Stepwise replacements in a minibinder against a GNAT family acetyltransferase

The target was a GNAT family N-acetyltransferase from a Chloroflexota bacterium.

Target sequence: MIQRLEVRKTSAHELGEWAAMRAEMMLEIGLIGATEVDSFRTTVTNWLAEVGRDNGSQFIGLIGLVAGSPVATSGVTIYTSPPHPRYEGREAYLMSMFVRPAFRRQGIGTAILIASIKAAKIAGARNIWLLATDAGAPLYRRHGFESRSEYMALVANR

Starting binder: DDYEIESVTPIDDNLVLVRVRYDTGDGNTYYHLYDSPDPDDLDSPDAKLLAHMRFDEDGNVIVDYL

Predicted complex (target, then binder):
Amino acid sequence: MIQRLEVRKTSAHELGEWAAMRAEMMLEIGLIGATEVDSFRTTVTNWLAEVGRDNGSQFIGLIGLVAGSPVATSGVTIYTSPPHPRYEGREAYLMSMFVRPAFRRQGIGTAILIASIKAAKIAGARNIWLLATDAGAPLYRRHGFESRSEYMALVANR
Amino acid sequence: DDYEIESVTPIDDNLVLVRVRYDTGDGNTYYHLYDSPDPDDLDSPDAKLLAHMRFDEDGNVIVDYL
Repeated sequence: MIQRLEVRKTSAHELGEWAAMRAEMMLEIGLIGATEVDSFRTTVTNWLAEVGRDNGSQFIGLIGLVAGSPVATSGVTIYTSPPHPRYEGREAYLMSMFVRPAFRRQGIGTAILIASIKAAKIAGARNIWLLATDAGAPLYRRHGFESRSEYMALVANR
Repeated sequence: DDYEIESVTPIDDNLVLVRVRYDTGDGNTYYHLYDSPDPDDLDSPDAKLLAHMRFDEDGNVIVDYL
């Protein structure tokens, strides 16, 4: 039987599904524990509902479905910055790239990445960036992403 | 239908993404996904065409597994 993957923008009734996969991703990489999954999923769902009303930021959730079942997600955060000589001032941060384990190594990660890049371009972004895990880096390089010298981050107290 | 290969991108282990353009195409982007140990020989009996990937008219990505 032919099986079909569809990747599209997350609809309003799918916010909980998208949030569930973000919680699964955070659990897998160890940033939350099992007892935090439900509360974190609720937090993400509420945030997704709020971001749709905030014109100051743009967020595009993408969802991949097989036979109506969600199997993959990504997120595209669109923002503006001061003009840049090569890409003006509209940028996209790709994030929350996740494929449920049972569906990995079938090209789904590539499909969601291609969809994410297209969504970012349609939104007008000329600089598209992400934070790659070691496991994901070869995929991103093959789609034209280049490592930069250093990413440095500070988690501010309070 | 007849097509030309525009690019070949190994993406994971034996997964190979092939961007194609059909002779009778509408200018849309199309991909073939292969399971192949050699991205330079997709006509080999060891290469298996796994799926076709495309954008639909709404810009969604559709992957049809064979």

All structures, and all judgments of whether binding rose, fell or held, were computed rather than measured.

The first step made p.Thr9Glu/p.Val63Thr/p.Asp64Thr/p.Tyr65Leu in the binder. Thr9 had packed against target Arg142, while Val63, Asp64 and Tyr65 lay along the target's first strand, at Leu5, Arg4 and Gln3 respectively. On this prediction, the replacements would make binding much weaker, so the starting design remained the incumbent, the best so far. No reliable pose emerged, but removing the charge opposite target Arg4 and altering both neighbours may have unsettled the strand pairing.

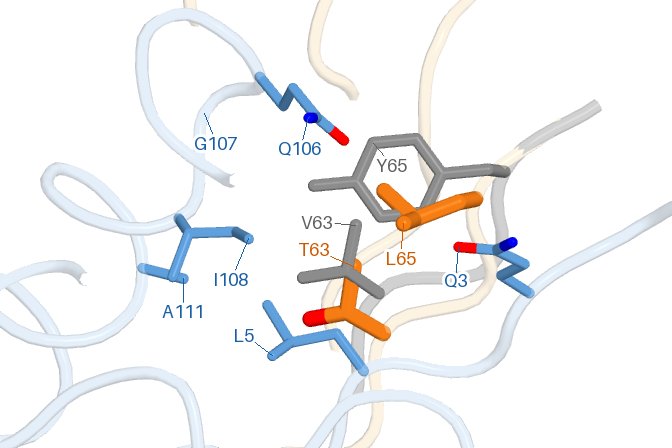
Binder p.Tyr65Leu and p.Val63Thr near target Gln3, Leu5 and Gln106, with old side chains gray, new ones orange and target residues blue. Dashes in these pictures mark polar contacts in a single prediction; the text follows the consensus of the predictions, so the two can differ.

Next came p.Ile11Arg/p.Asp13Glu/p.Phe55Ile/p.Tyr65Trp. The original residues had met, in order, target Thr110 and Leu139, Arg105, Ile114 and Lys118, and Gln3 and Gln106. In this variant, the predicted interaction was weakened, and its placement was uncertain. Arginine plausibly suited the nonpolar contact at binder position 11 poorly.

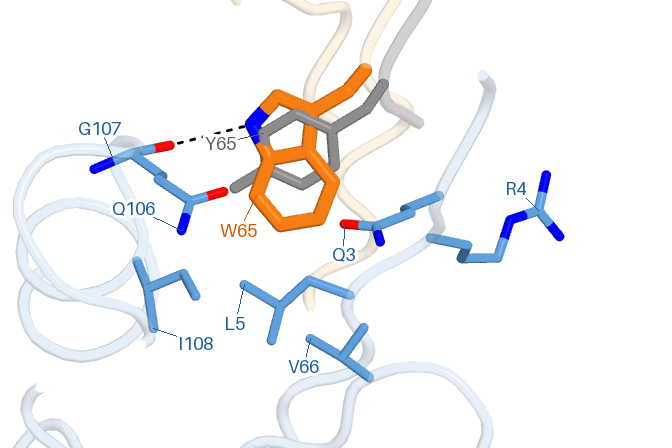
Binder p.Tyr65Trp near target Gln3, Arg4 and Gln106.

Step three tried p.Ile11Met/p.Asp12Glu/p.Leu17Gln/p.Arg54Lys. Binder Ile11 and Leu17 lay by target Thr110, Asp12 formed a salt bridge with target Arg105, and Arg54 sat near the like-charged target Arg4. Relative to the incumbent, the set made the modelled interaction weaker. Without a dependable pose the cause was unclear, although glutamine put a polar group near target Ile114.

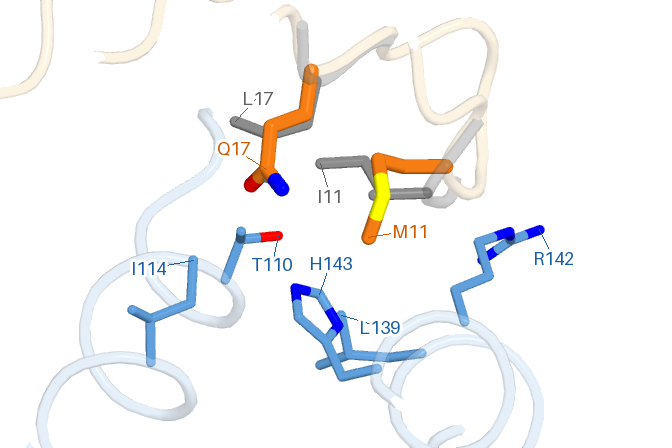
Binder p.Ile11Met and p.Leu17Gln near target Thr110, Ile114 and Leu139.

In p.Asp12Glu/p.Asp13Glu/p.Leu33Trp/p.Asn60Leu, both aspartates had been paired with target Arg105, Leu33 had grazed target Gln106 and Gly107, and Asn60 had rested on target Arg8. By prediction, binding would be about the same, and the incumbent stayed. Both salt bridges disappeared, while binder Trp33 packed on target Gly107 and binder Leu60 on target Glu6. New packing may have offset the lost charge pairs.

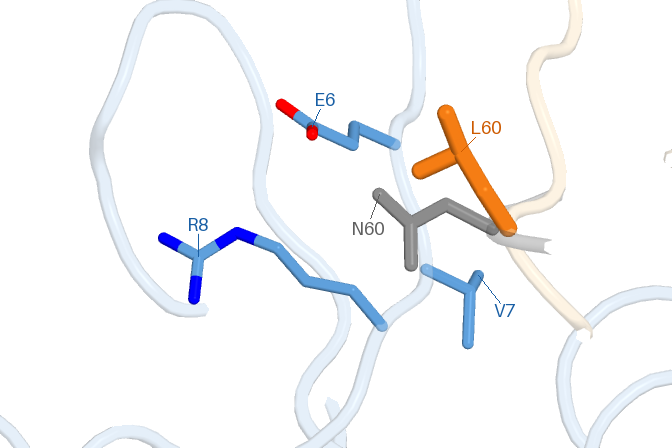
Binder p.Asn60Leu beside target Glu6, Val7 and Arg8.

Step five introduced p.Thr9Glu/p.Leu15Arg/p.Asp23Arg/p.Met53Leu. Thr9 had touched target Arg142, Leu15 target Arg105 and Gln106, and Met53 target Ala111; Asp23 had no steady partner. The computed interaction was greatly weakened, leaving no trustworthy arrangement. Repulsion between binder Arg15 and target Arg105 was one possible cause.

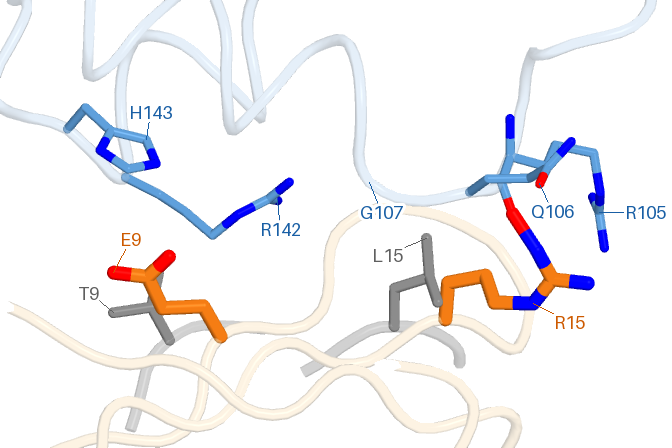
Binder p.Leu15Arg and p.Thr9Glu near target Arg105, Gln106 and Arg142.

The pair p.Ile11Leu/p.Phe55Leu altered residues that had packed on target Thr110 and Leu139, and on target Ile114 and Lys118, respectively. Against the incumbent, it made the predicted interaction much stronger, and both replacements were carried forward. Binder Leu11 kept only the Thr110 contact, while binder Leu55 kept both of its partners. Binder Asp56 also no longer lay close to the like-charged target Glu6. Leucine may have fitted the target helix more comfortably than a rigid ring, but neither replacement was tested alone.

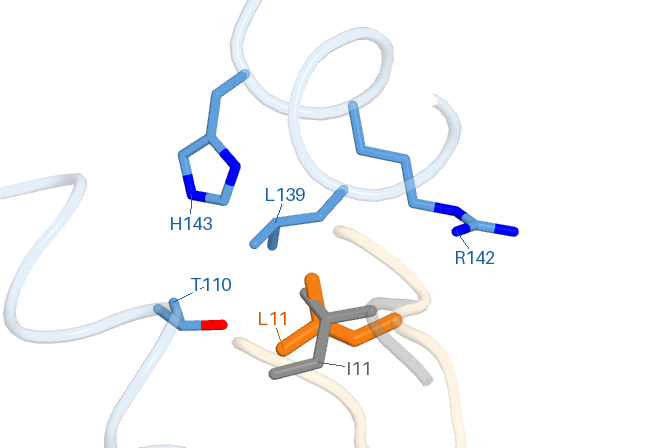
Binder p.Ile11Leu near target Thr110, Leu139 and Arg142.

Step seven made p.Leu11Phe/p.Asp58Glu/p.Asn60Ser/p.Asp64Glu. Leu11 had packed on target Thr110, Asp58 and Asn60 had only brushed the target, and Asp64 had bridged to target Arg4. On this prediction, binding would be weaker. Yet binder Phe11 added target Leu139, binder Ser60 packed on target Arg8, and the salt bridge survived, so the contacts did not explain the decline.

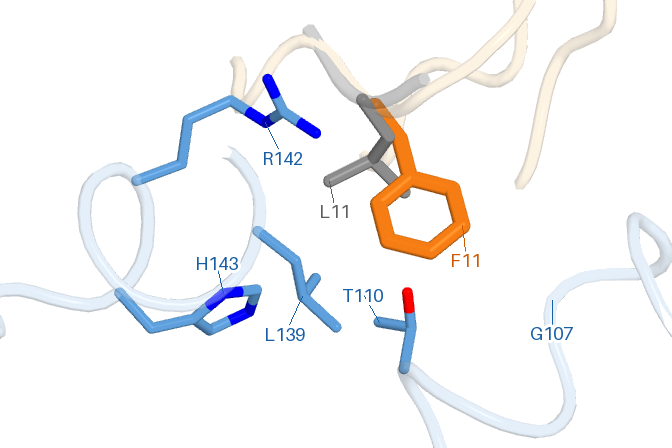
Binder p.Leu11Phe near target Thr110, Leu139 and His143.

With p.Asp13Gln/p.Asn60Trp/p.Val61Met/p.Val63Tyr, the replacements fell on a salt bridge to target Arg105, a marginal contact with target Arg8, and valines whose backbones hydrogen-bonded to target Val7 and Leu5. In the variant, the modelled interaction was sharply weakened and could not be placed with confidence. Valine favors strands, and larger side chains may have crowded this junction.

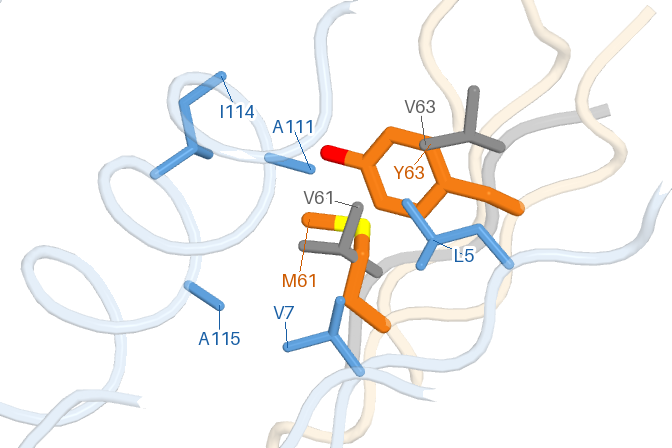
Binder p.Val63Tyr and p.Val61Met near target Leu5, Val7 and Ala111.

Step nine tested p.Pro10Gln/p.Leu17Phe/p.Leu55Ile/p.Glu57Ile. Pro10 had made a backbone hydrogen bond to target Arg142, Leu17 had packed on target Thr110, Leu55 on target Ile114 and Lys118, and Glu57 had skimmed target Lys118 and Ile122. Compared with the incumbent, the predicted interaction was far weaker. Binder positions 10, 17 and 57 kept their contacts, but binder Ile55 lost target Lys118, and binder Leu15 lost target Gln106. Isoleucine's branching near the backbone may have limited its reach.

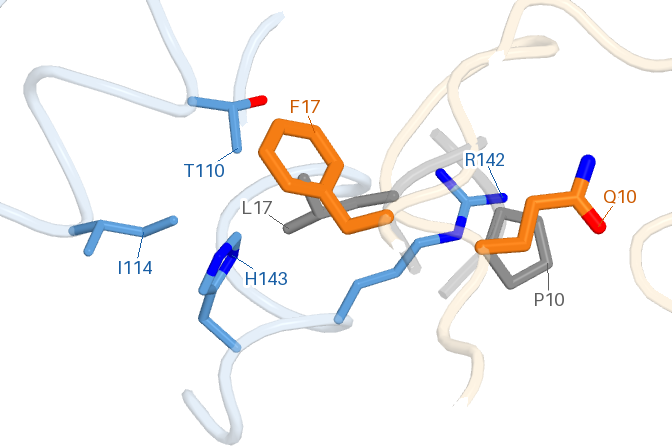
Binder p.Leu17Phe and p.Pro10Gln near target Thr110, Ile114 and Arg142.

Then came p.Thr9Asp/p.Leu11Ile/p.Leu15Arg/p.Val16Ala. The first three positions had touched target Arg142, Thr110 and Gln106, and Val16 nothing steadily. According to the prediction, binding would be much weaker. Binder Ile11 hydrogen-bonded through its backbone to target Arg142, which binder Asp9 scarcely reached. Binder Arg15 bonded to the backbone of target Arg105, while binder Asp13 lost its salt bridge there, suggesting that the added positive charge disturbed this patch.

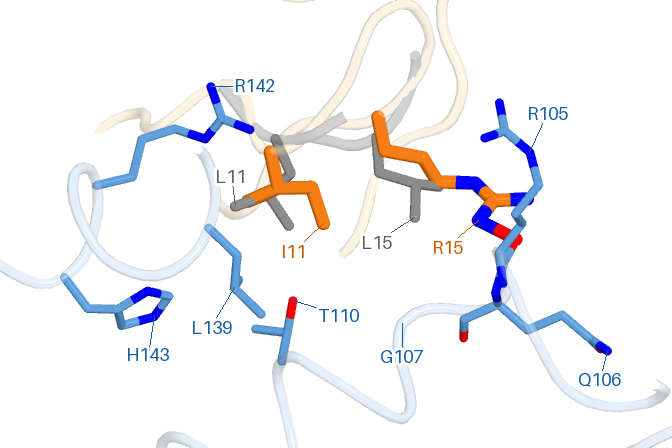
Binder p.Leu11Ile and p.Leu15Arg near target Arg105, Thr110 and Arg142.

In step eleven, p.Asp56Val/p.Asp64His replaced one aspartate that grazed target Lys118 and another paired with target Arg4. The computed interaction was weakened. Binder Val56 remained marginal, and binder His64 packed on target Arg4 without a salt bridge. Largely neutral histidine was probably a poor substitute for aspartate here.

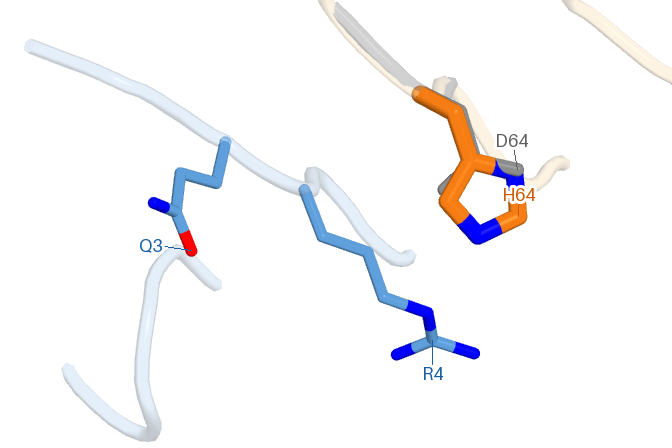
Binder p.Asp64His beside target Gln3 and Arg4.

The next pair was p.Asp13Ser/p.Tyr65Trp. Asp13 had bridged to target Arg105, while Tyr65 had packed on target Ile2 and Gln3 and hydrogen-bonded to the backbone of target Gln106. Relative to the incumbent, the pair made the predicted interaction weaker. Binder Ser13 made only faint contact. Binder Trp65 spread onto target Arg4, Leu5 and Ile108 but lost the Gln106 bond, so broader packing apparently did not repay the missing polar contacts.

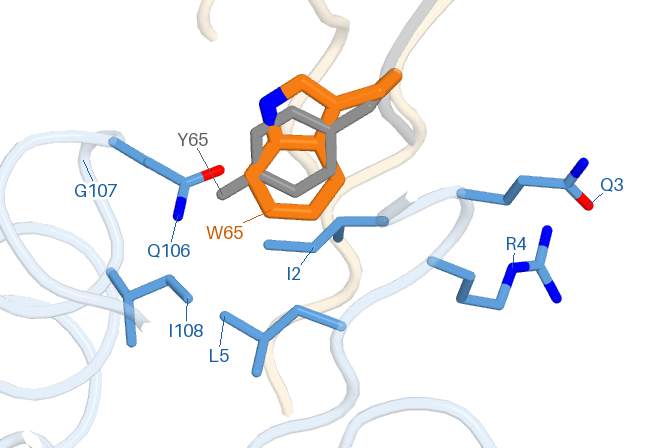
Binder p.Tyr65Trp among target Ile2, Gln3, Leu5, Gln106 and Ile108.

Step thirteen made p.Asp12Gly/p.Leu17Tyr/p.Val61Ile/p.Tyr65Leu. Asp12 had brushed target Ala135 and Pro138, Leu17 had packed on target Thr110, and Val61 and Tyr65 had paired with target Val7 and Gln3. On this prediction, binding would be far weaker, with no settled pose. Leucine lacks tyrosine's hydroxyl, and glycine may have loosened the binder's first strand.

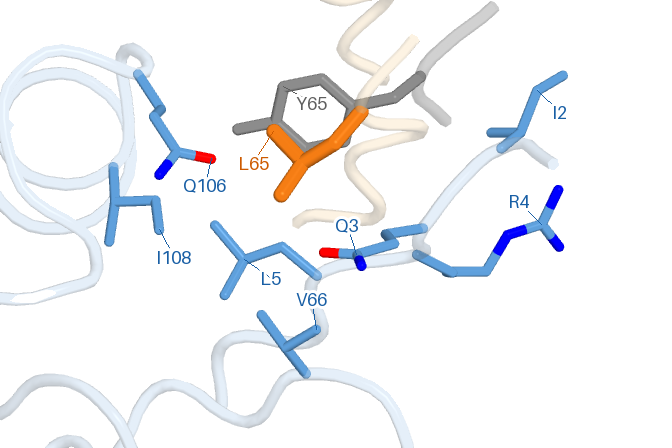
Binder p.Tyr65Leu near target Ile2, Gln3 and Gln106.

In p.Asp1Ser/p.Leu11Ile/p.Asp12Glu/p.Leu50Val, Asp1 and Leu50 had lacked steady contacts, Leu11 had touched target Thr110, and Asp12 had been marginal. The modelled interaction was strengthened, and this variant became the incumbent. Binder Ile11 added packing on target Leu139 and a backbone hydrogen bond to target Arg142, while the longer binder Glu12 packed on target Arg105. These contacts plausibly helped, although both replacements had also appeared in variants that fared worse.

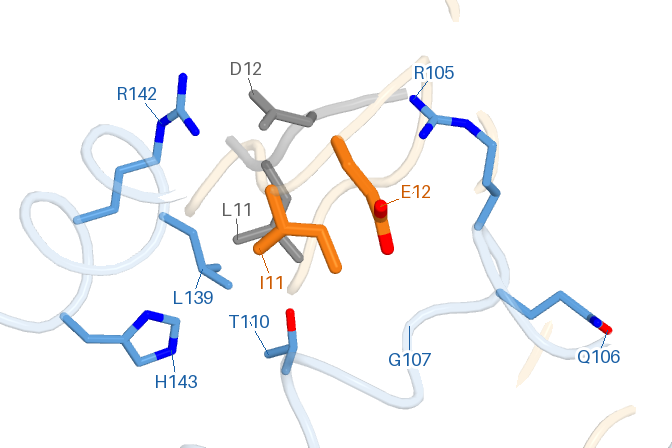
Binder p.Leu11Ile and p.Asp12Glu near target Arg105, Leu139 and Arg142.

Step fifteen tried p.Glu12Met/p.Leu33Ala/p.Glu57Ala/p.Asp58Glu. Glu12 had packed on target Arg105; the others had lightly touched target Gln106, Lys118 or Ile122. Against the new incumbent, the predicted interaction was much weaker. Binder Met12 still packed on target Arg105, and binder Ala33 lost its slight contact. Such small shifts explained little, though removing acids near target Arg105 and Lys118 may have reduced electrostatic attraction.

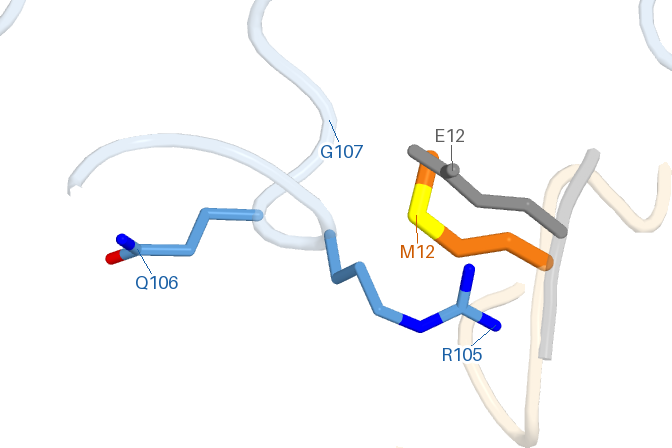
Binder p.Glu12Met near target Arg105, Gln106 and Gly107.

Step sixteen introduced p.Tyr31Phe/p.Ile62Met/p.Val63Arg/p.Leu66Tyr. Tyr31 had packed on target Ile114, Ile62 on target Arg4 and Glu6, and Val63 on target Leu5; Leu66 had no steady partner. By prediction, binding would be far weaker, and no convincing pose was found. A long, charged arginine probably fitted badly against target Leu5.

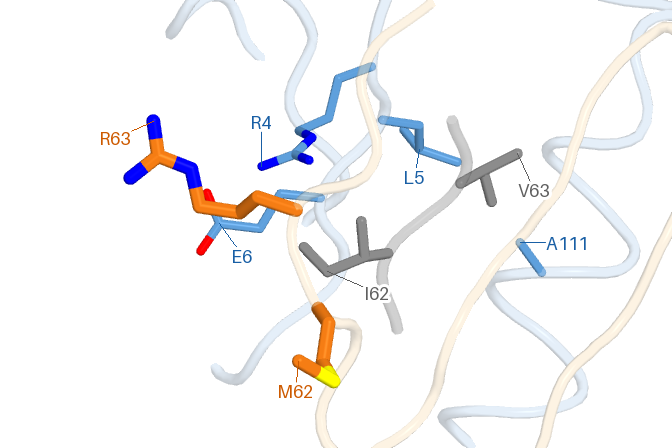
Binder p.Val63Arg and p.Ile62Met, laid onto the earlier design's pose, near target Arg4, Leu5 and Glu6.

The best design came from step fourteen and carried p.Asp1Ser/p.Asp12Glu/p.Leu50Val/p.Phe55Leu relative to the start. Its interface was confidently modelled, and its predicted binding was much stronger than the starting binder's.

Final binder: SDYEIESVTPIEDNLVLVRVRYDTGDGNTYYHLYDSPDPDDLDSPDAKLVAHMRLDEDGNVIVDYL

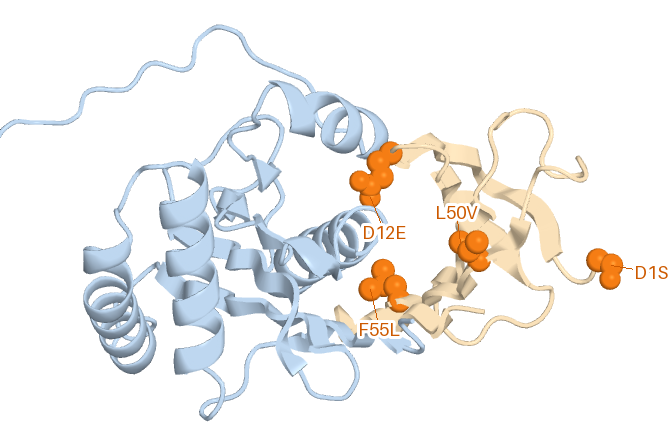
The final complex, with the target pale blue, the binder pale orange and side chains differing from the start as orange spheres.

The predictions favored a binder strand paired with target residues 3 to 7, with compact valines at binder positions 61 and 63, Ile62 between them, Asp64 opposite target Arg4, and Tyr65 bonding to target Gln106. Against the target helices, they favored moderately sized nonpolar side chains: binder Ile11 at Thr110 and Leu139, Met53 at Ala111, and Leu55 at Ile114 and Lys118. Target Arg105 was best served by acids at binder positions 12 and 13, and target Arg142 by binder Thr9 and the backbone of positions 10 and 11.

The predictions disfavored variants with bulky or polar residues at binder position 63, arginine at 11 or 15, an acid at 9, isoleucine at 55, or any tested substitute for Asp64 or Tyr65. Because replacements always came in groups, these preferences remained inferences.